The starting design was an antibody Fv that sat across a helical, highly charged face of its target, a barstar (barnase inhibitor) domain-containing protein from Actinomycetes.

Target sequence: MTQLEFWPDYGAGPLWTEDGKAADLAVLGLPDRLVERLAVWNGQYAEEKVPLPGSGDAEWLREGVALLRRTREALGSSFQIVVTEPWWDEDPI

Starting design: VH: QITLKESGPTLVKPTQTLTLTCTVSGFSVRHYSVNWIRQPPGKALEWLGVIFGRGKTNYNAAFMSRLTITKDNSKNQVVLTMNNMDPVDTATYYCARDVYLGSSIAIKYWGQGTLVTVSS VL: DIQMTQSPSSLSASVGDRVTITCKASQDISSYLAWYQQKPGKAPKLLIYDASSRFTGVPDRFSGSGYGTDFTFTISSLQPEDIATYFCQQDKSDPWTFGQGTKLEIK

Predicted structure:
Amino acid sequence: MTQLEFWPDYGAGPLWTEDGKAADLAVLGLPDRLVERLAVWNGQYAEEKVPLPGSGDAEWLREGVALLRRTREALGSSFQIVVTEPWWDEDPI
Amino acid sequence: QITLKESGPTLVKPTQTLTLTCTVSGFSVRHYSVNWIRQPPGKALEWLGVIFGRGKTNYNAAFMSRLTITKDNSKNQVVLTMNNMDPVDTATYYCARDVYLGSSIAIKYWGQGTLVTVSS
Amino acid sequence: DIQMTQSPSSLSASVGDRVTITCKASQDISSYLAWYQQKPGKAPKLLIYDASSRFTGVPDRFSGSGYGTDFTFTISSLQPEDIATYFCQQDKSDPWTFGQGTKLEIK
Repeated sequence: MTQLEFWPDYGAGPLWTEDGKAADLAVLGLPDRLVERLAVWNGQYAEEKVPLPGSGDAEWLREGVALLRRTREALGSSFQIVVTEPWWDEDPI
Repeated sequence: QITLKESGPTLVKPTQTLTLTCTVSGFSVRHYSVNWIRQPPGKALEWLGVIFGRGKTNYNAAFMSRLTITKDNSKNQVVLTMNNMDPVDTATYYCARDVYLGSSIAIKYWGQGTLVTVSS
Repeated sequence: DIQMTQSPSSLSASVGDRVTITCKASQDISSYLAWYQQKPGKAPKLLIYDASSRFTGVPDRFSGSGYGTDFTFTISSLQPEDIATYFCQQDKSDPWTFGQGTKLEIK
């Protein structure tokens, strides 16, 4: 069981290894389509996107939840993806 | 609002090269993938390939020897080029954008399609 | 490539009937299946994603079910405006592949 953290951020992410380094999405064996969308989606991160205070960017947040779900399913039981921010574990609305 | 529109020739002779342009509005092709999909008359849809926002392409192996997908980010256009056309390539050609919904990927936005006929 | 086998190829039913269409995948695709409606001369229209979730604005008479390889699309009470071709699509892996379609007519 390899642990990863899902955390969008400037310059790198959205997946991180336990030692705090950005995970190489291509090396994880994810499909190209998912790797490409994760990279561009993470590149759209800005502090106003998250709901701290206010509502954030609802569409960006909804896509993040969907991408996290697809990523968990693609990696399977060999990986555990943890989240610190509560809005990532919600079902898409 | 999001729209995609295919344009280009509707009649091509066998062996010629087809070039179709997908003009996109409402989202940036710099950030989102565009797929090309075709439908021969009365037959199932066939996925041809995709160009991702960062410029990487993936092609269906059945077509990859004669298929090229390129884009111009500044014009918000995606271009399909298909060499050595044959009458069996007669089809309606669509450009389309996928979205992530739940944990699935669905094709939410379609162009109107353009019928390309390949005949002498 | 993942093959999608859809049945029946055509179907005739009366208004108010329950209509069932099936798709079978050549390998496990989990729930990565969508259903589309296509009217003549028009682009396809998304009805169901993730095997069973209705897309926004789709009437609740349309439903989907299944997991793995066997999937079912149902219209619970057929309406005149439902005349169309319906087809499934797997989104598990590239190349995306589609069922051959079911042409639905009202008798």

Residues are numbered sequentially along each chain, not by an antibody scheme. Heavy-chain CDR2 covered target D32 and E36, while heavy-chain CDR1 lay against R37. Both chains closed around target R33 and R70, each of which paired with a binder aspartate, and both reached target E73. All structures and outcomes here were predicted by a structural model and, though plausible, have not been verified by experiment.

The first candidate carried light-chain D91Q, replacing an aspartate that held target R70 through a salt bridge and a backbone hydrogen bond. Computed binding went down sharply, and the starting design remained the parent sequence, the best so far and the basis for further substitutions. The complex could not be modelled reliably. Glutamine can hydrogen-bond but lacks the charge, which suggested that the ion pair mattered.

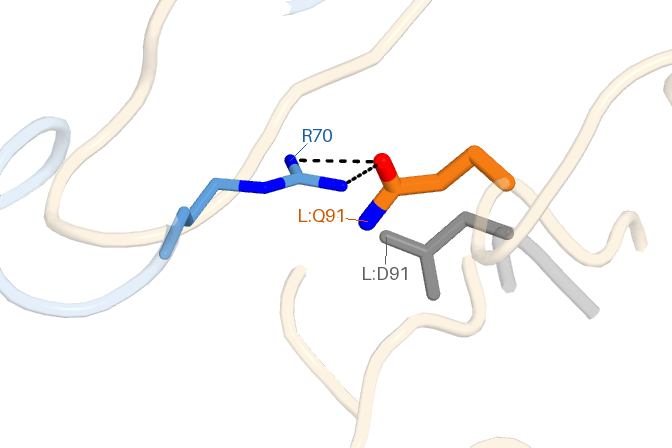
Light-chain D91Q beside target R70, with the old side chain in gray, the new one in orange and the target in blue. These views use one predicted model apiece and draw its polar contacts as dashes; a bond that most other predictions lack is treated as absent in the text.

Heavy-chain R54M/N58R altered two CDR2 residues. R54 had formed a salt bridge with target E36 and rested on A39 and V40, while N58 had hydrogen-bonded to target D32. The pair was far inferior by the score and gave no dependable pose. Losing the salt bridge or crowding position 58 could each have been responsible.

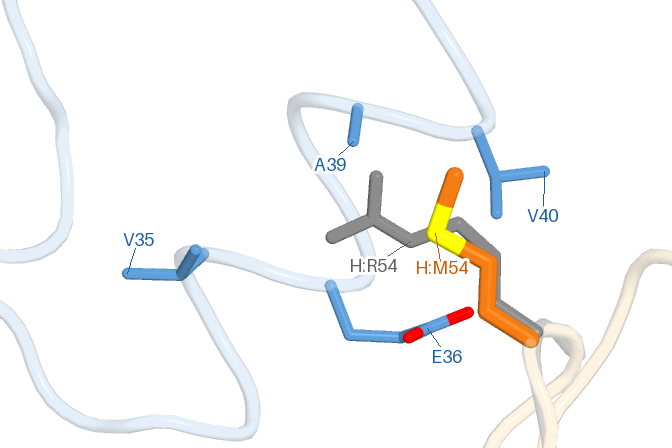
Heavy-chain R54M with target E36, A39 and V40.

Light-chain Y32E put an acid in place of a ring that lay against target R70 and hydrogen-bonded to E73. It was expected to reduce affinity greatly. The glutamate formed a salt bridge with R70 but sat close to E73, and heavy-chain S103 and light-chain K92 lost their backbone hydrogen bonds to R70. Repulsion between the acids probably outweighed the new ion pair.

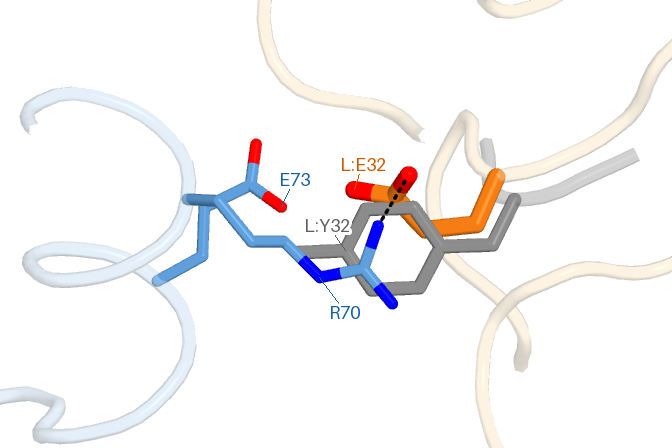
Light-chain Y32E with target R70 and E73.

The same tyrosine was replaced in light-chain Y32Q, together with heavy-chain S104E at a serine that only grazed target R70. Computed binding fell steeply. With no trustworthy model of the complex, the loss of the ring could not be separated from the addition of a charge.

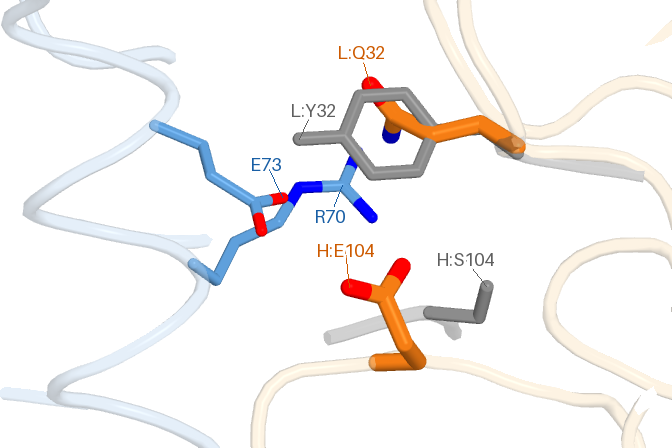
Light-chain Y32Q and heavy-chain S104E, laid onto the parent's pose, with target R70 and E73.

Heavy-chain Y32N removed a different tyrosine, one that leaned on target R37. By the score, this candidate was far inferior to the parent sequence. The asparagine made no lasting contact, heavy-chain H31 lost its backbone hydrogen bond to R37, and CDR2 packing shifted around target E36 and V40. The ring seemed both to cover the arginine and to steady its neighbours.

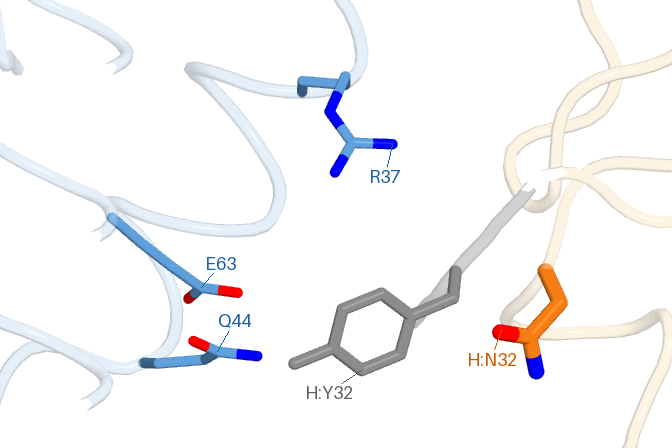
Heavy-chain Y32N with target R37, Q44 and E63.

Heavy-chain R54H changed only the arginine that paired with target E36 and lay over A39 and V40. A large drop in computed binding followed, and the antibody could not be placed with confidence. Histidine is shorter and mostly neutral, so it probably could not sustain the salt bridge, a limitation shared by the earlier methionine.

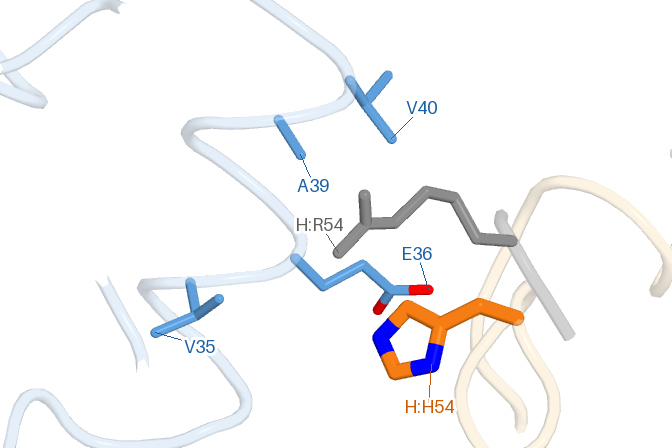
Heavy-chain R54H with target E36, A39 and V40.

In CDR3, heavy-chain L101W/I105H replaced a leucine that brushed target R62 and an isoleucine that packed against R70. The candidate was expected to reduce affinity severely. No reliable pose emerged to show whether the bulky tryptophan or the more polar histidine was at fault.

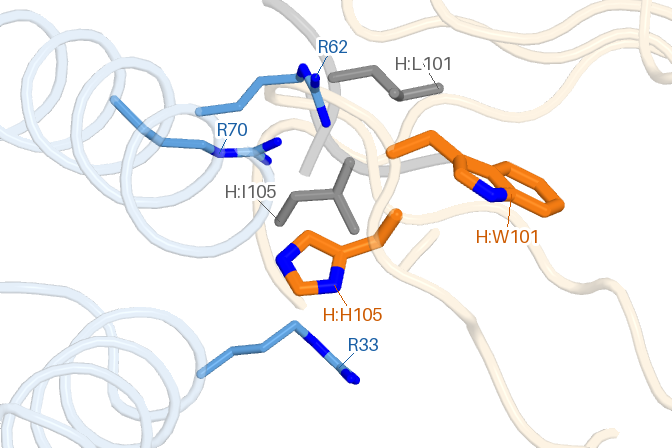
Heavy-chain L101W/I105H with target R33, R62 and R70.

Light-chain D94S exchanged an aspartate, salt-bridged to target R33, for a small neutral residue. Computed binding went far down, leaving the arrangement of the complex uncertain. Heavy-chain D98, the other acid paired with R33, was apparently not enough by itself.

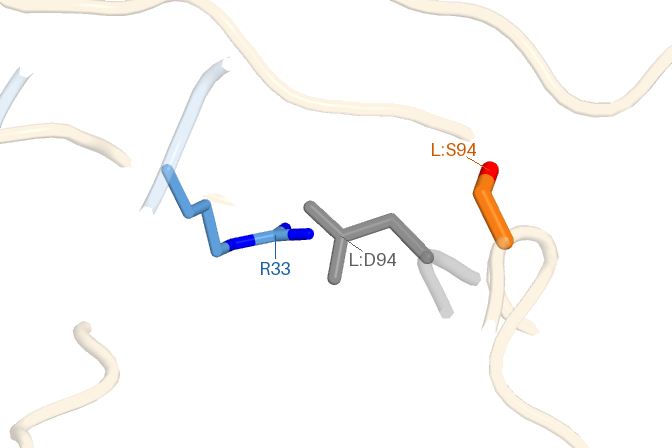
Light-chain D94S with target R33.

Heavy-chain K56Q neutralized a lysine that ran along target D32 and E36 and formed a salt bridge with D32. It was inferior by the score, though less drastically than the preceding candidates. The glutamine hydrogen-bonded to D32, and heavy-chain G53 and R54 gained backbone hydrogen bonds to E36. However, heavy-chain N58 lost its bond to D32, and light-chain K92 its bond to target R70. The neutral contacts appeared to be an incomplete replacement for the ion pair.

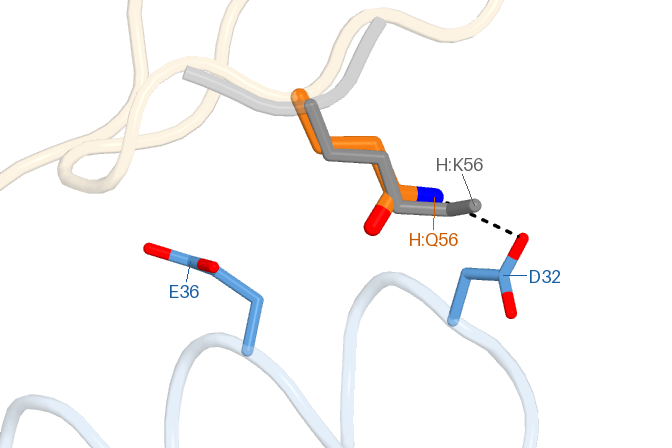
Heavy-chain K56Q with target D32 and E36.

Heavy-chain Y32E/S103I changed the tyrosine on target R37 and a serine that touched R69 and hydrogen-bonded to R70 and E73. Computed binding dropped steeply. The isoleucine packed against R69 and R70 and kept the backbone bond to R70, but made none to E73. The glutamate found no steady partner despite the nearby arginine. The neighbouring contacts lost with heavy-chain Y32N disappeared again, implicating the missing ring without clearing the isoleucine.

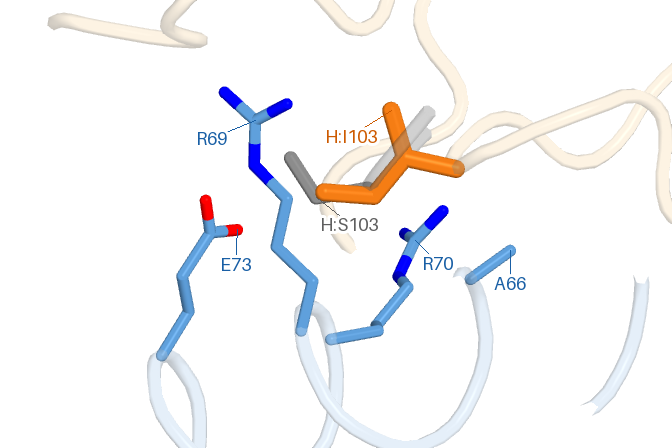
Heavy-chain S103I with target A66, R69, R70 and E73.

Heavy-chain G102N added a side chain where glycine had only skimmed target A66, R69 and P92. Computed binding went up, and this candidate became the parent sequence. The asparagine itself hardly met A66 and R69, but adjacent heavy-chain S103 now packed against target R70. Replacing a flexible glycine may have settled the loop, although the contacts offered little direct explanation.

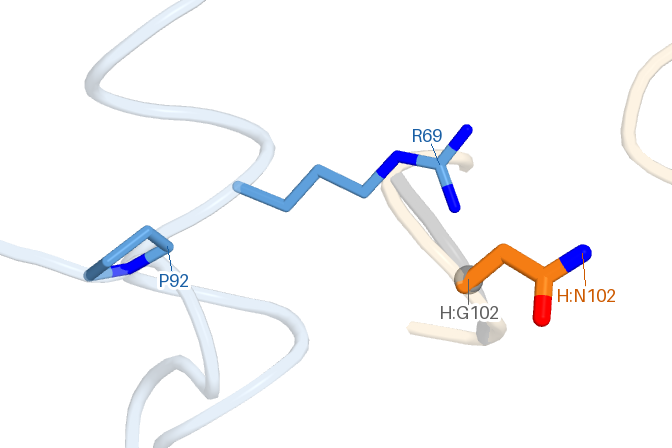
Heavy-chain G102N with target R69 and P92.

On that background, light-chain Y32L replaced the tyrosine contacting target R70 and E73 with an aliphatic residue. Computed binding was essentially unchanged, and the substitution was not retained. Leucine made only glancing contact, and heavy-chain S103 lost its packing on R70 and its bond to E73. New hydrogen bonds, from heavy-chain N102 to target R69 and from light-chain S30 to E73, may have compensated. The ring was thus dispensable here, consistent with charge being the earlier glutamate's problem.

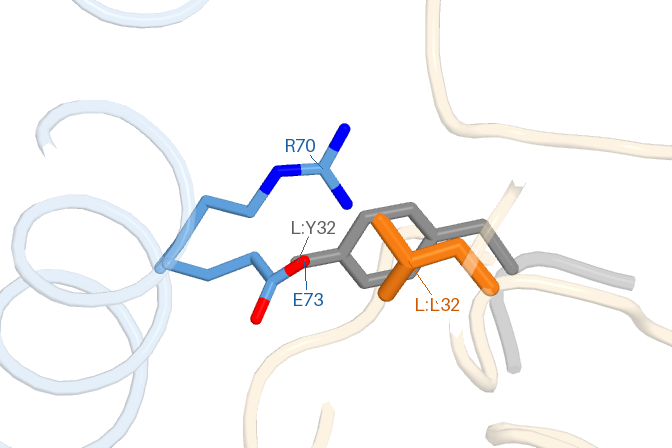
Light-chain Y32L with target R70 and E73.

Light-chain Y32L was then combined with heavy-chain H31D, at a histidine that made a backbone hydrogen bond to target R37 and rested on V40. The combination was expected to enhance affinity, and both substitutions joined G102N in the parent sequence. The aspartate kept the backbone bond but left V40, the leucine packed against target E73, and light-chain S30 again bonded to E73. Since the leucine alone had made no difference, the gain pointed to H31D, at least in this pairing. A negative charge near R37 may have helped, although no salt bridge appeared.

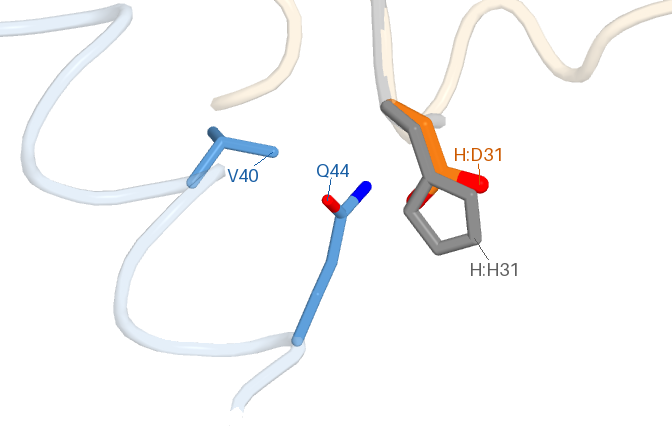
Heavy-chain H31D with target V40 and Q44.

Light-chain P95G/W96Y changed a proline with no stable target contact and a tryptophan that lay against target R33. The candidate was about level by the score, so the parent sequence stood. The tyrosine preserved the packing and added a hydrogen bond to R33. Meanwhile light-chain D94 traded its salt bridge for backbone-mediated hydrogen bonds with target D32 and R33, and came near the like charge of D32. Gains and losses plausibly cancelled.

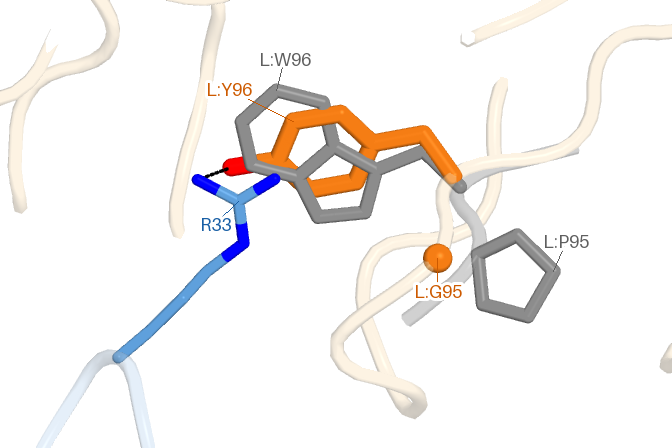
Light-chain P95G/W96Y with target R33.

Heavy-chain D31V/I105E replaced the newly acquired aspartate, backbone-bonded to target R37, and the isoleucine on R70. Computed binding went down by a wide margin. The glutamate formed salt bridges with target R33 and R37 but no longer covered R70, and the valine scarcely reached V40 and Q44. Heavy-chain Y32 also came away from R37, and N58 from target D32. The added ion pairs seemingly could not repay this disruption, though neither substitution could be blamed alone.

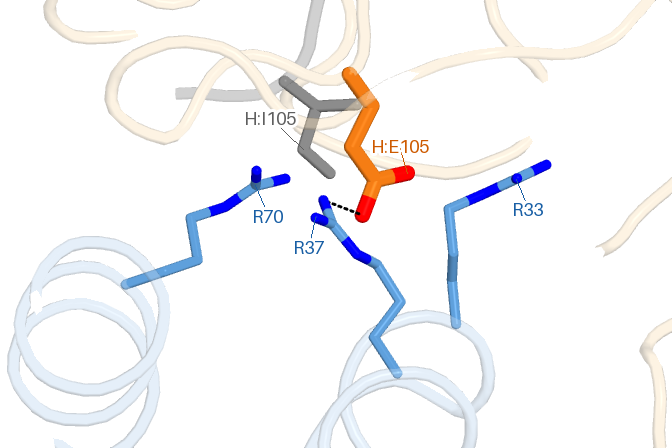
Heavy-chain I105E with target R33, R37 and R70.

Heavy-chain Y32L was paired with light-chain D91P, changing the ring on target R37 and the aspartate that held R70. The result was far inferior by the score, with no well-defined complex. Both positions had already proved sensitive on their own, and proline might also have distorted the light-chain loop.

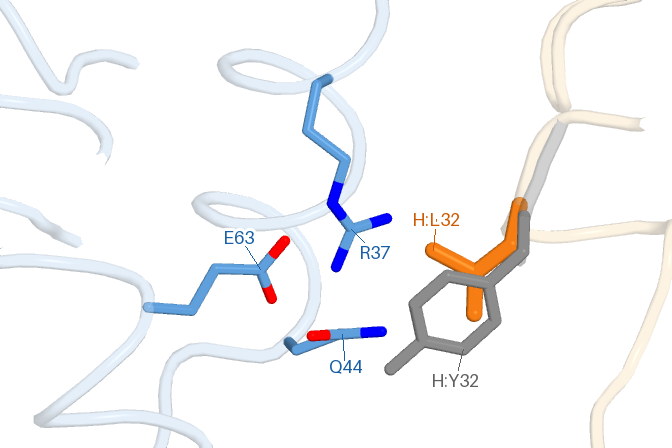
Heavy-chain Y32L, laid onto the parent's pose, with target R37, Q44 and E63.

Heavy-chain L101M came with light-chain W96E. The leucine had lightly touched target A66, and the tryptophan had flanked R33. This candidate was expected to reduce affinity. The methionine remained just as peripheral, the glutamate formed a salt bridge with R33, and heavy-chain S103 regained packing on target R70. Already paired with acids, R33 may have benefited more from an aromatic face than from another charge, although a cost from the methionine could not be excluded.

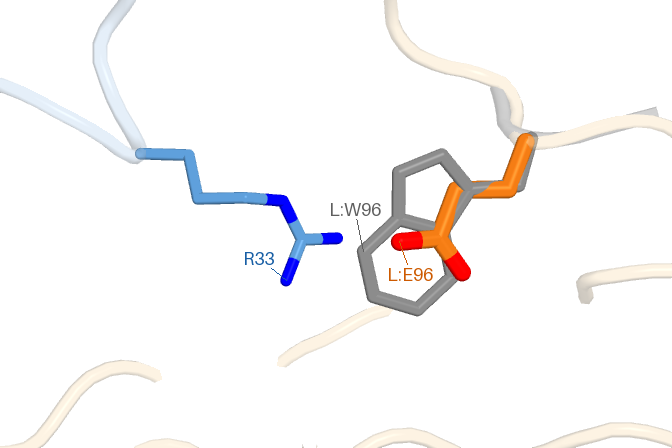
Light-chain W96E with target R33.

The best design overall carried heavy-chain H31D/G102N and light-chain Y32L. It was far superior to the starting design by the score, and its interface was predicted with confidence.

Final design: VH: QITLKESGPTLVKPTQTLTLTCTVSGFSVRDYSVNWIRQPPGKALEWLGVIFGRGKTNYNAAFMSRLTITKDNSKNQVVLTMNNMDPVDTATYYCARDVYLNSSIAIKYWGQGTLVTVSS VL: DIQMTQSPSSLSASVGDRVTITCKASQDISSLLAWYQQKPGKAPKLLIYDASSRFTGVPDRFSGSGYGTDFTFTISSLQPEDIATYFCQQDKSDPWTFGQGTKLEIK

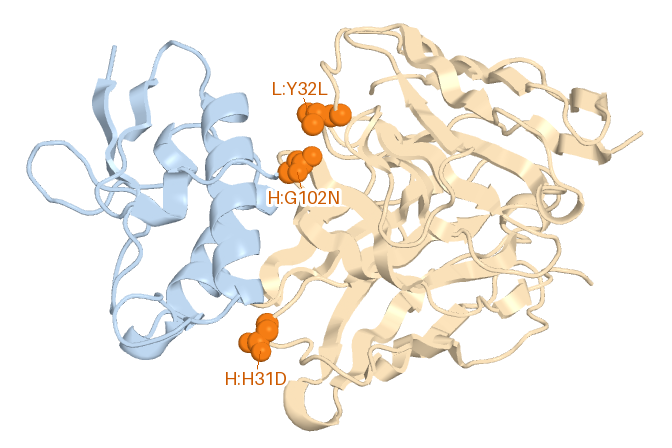
The whole final complex, with the target in pale blue, the binder in pale orange and the side chains that differ from the start as orange spheres.

The predictions favored a binder that met this target's arginines with both acids and nonpolar surface. Target R70 called for an acid at light-chain 91, and R33 for one at light-chain 94, with an aromatic residue, tryptophan or tyrosine, at light-chain 96. Target R37 was best covered by tyrosine at heavy-chain 32, while the acidic D32 and E36 were best matched by the long, basic heavy-chain K56 and R54. Heavy-chain N35, F52, D98 and Y100 also lined the interface but were never varied, and N58, S103 and I105 were changed only alongside other substitutions.

The predicted gains lay at the margins, with asparagine at heavy-chain 102 and aspartate at heavy-chain 31, while leucine was tolerated at light-chain 32. The predictions disfavored neutralizing the residues in established ion pairs, removing the ring from target R37 and placing an acid beside target E73. They also cautioned against trading packing for charge, since every candidate that gained a salt bridge in this way lost computed binding.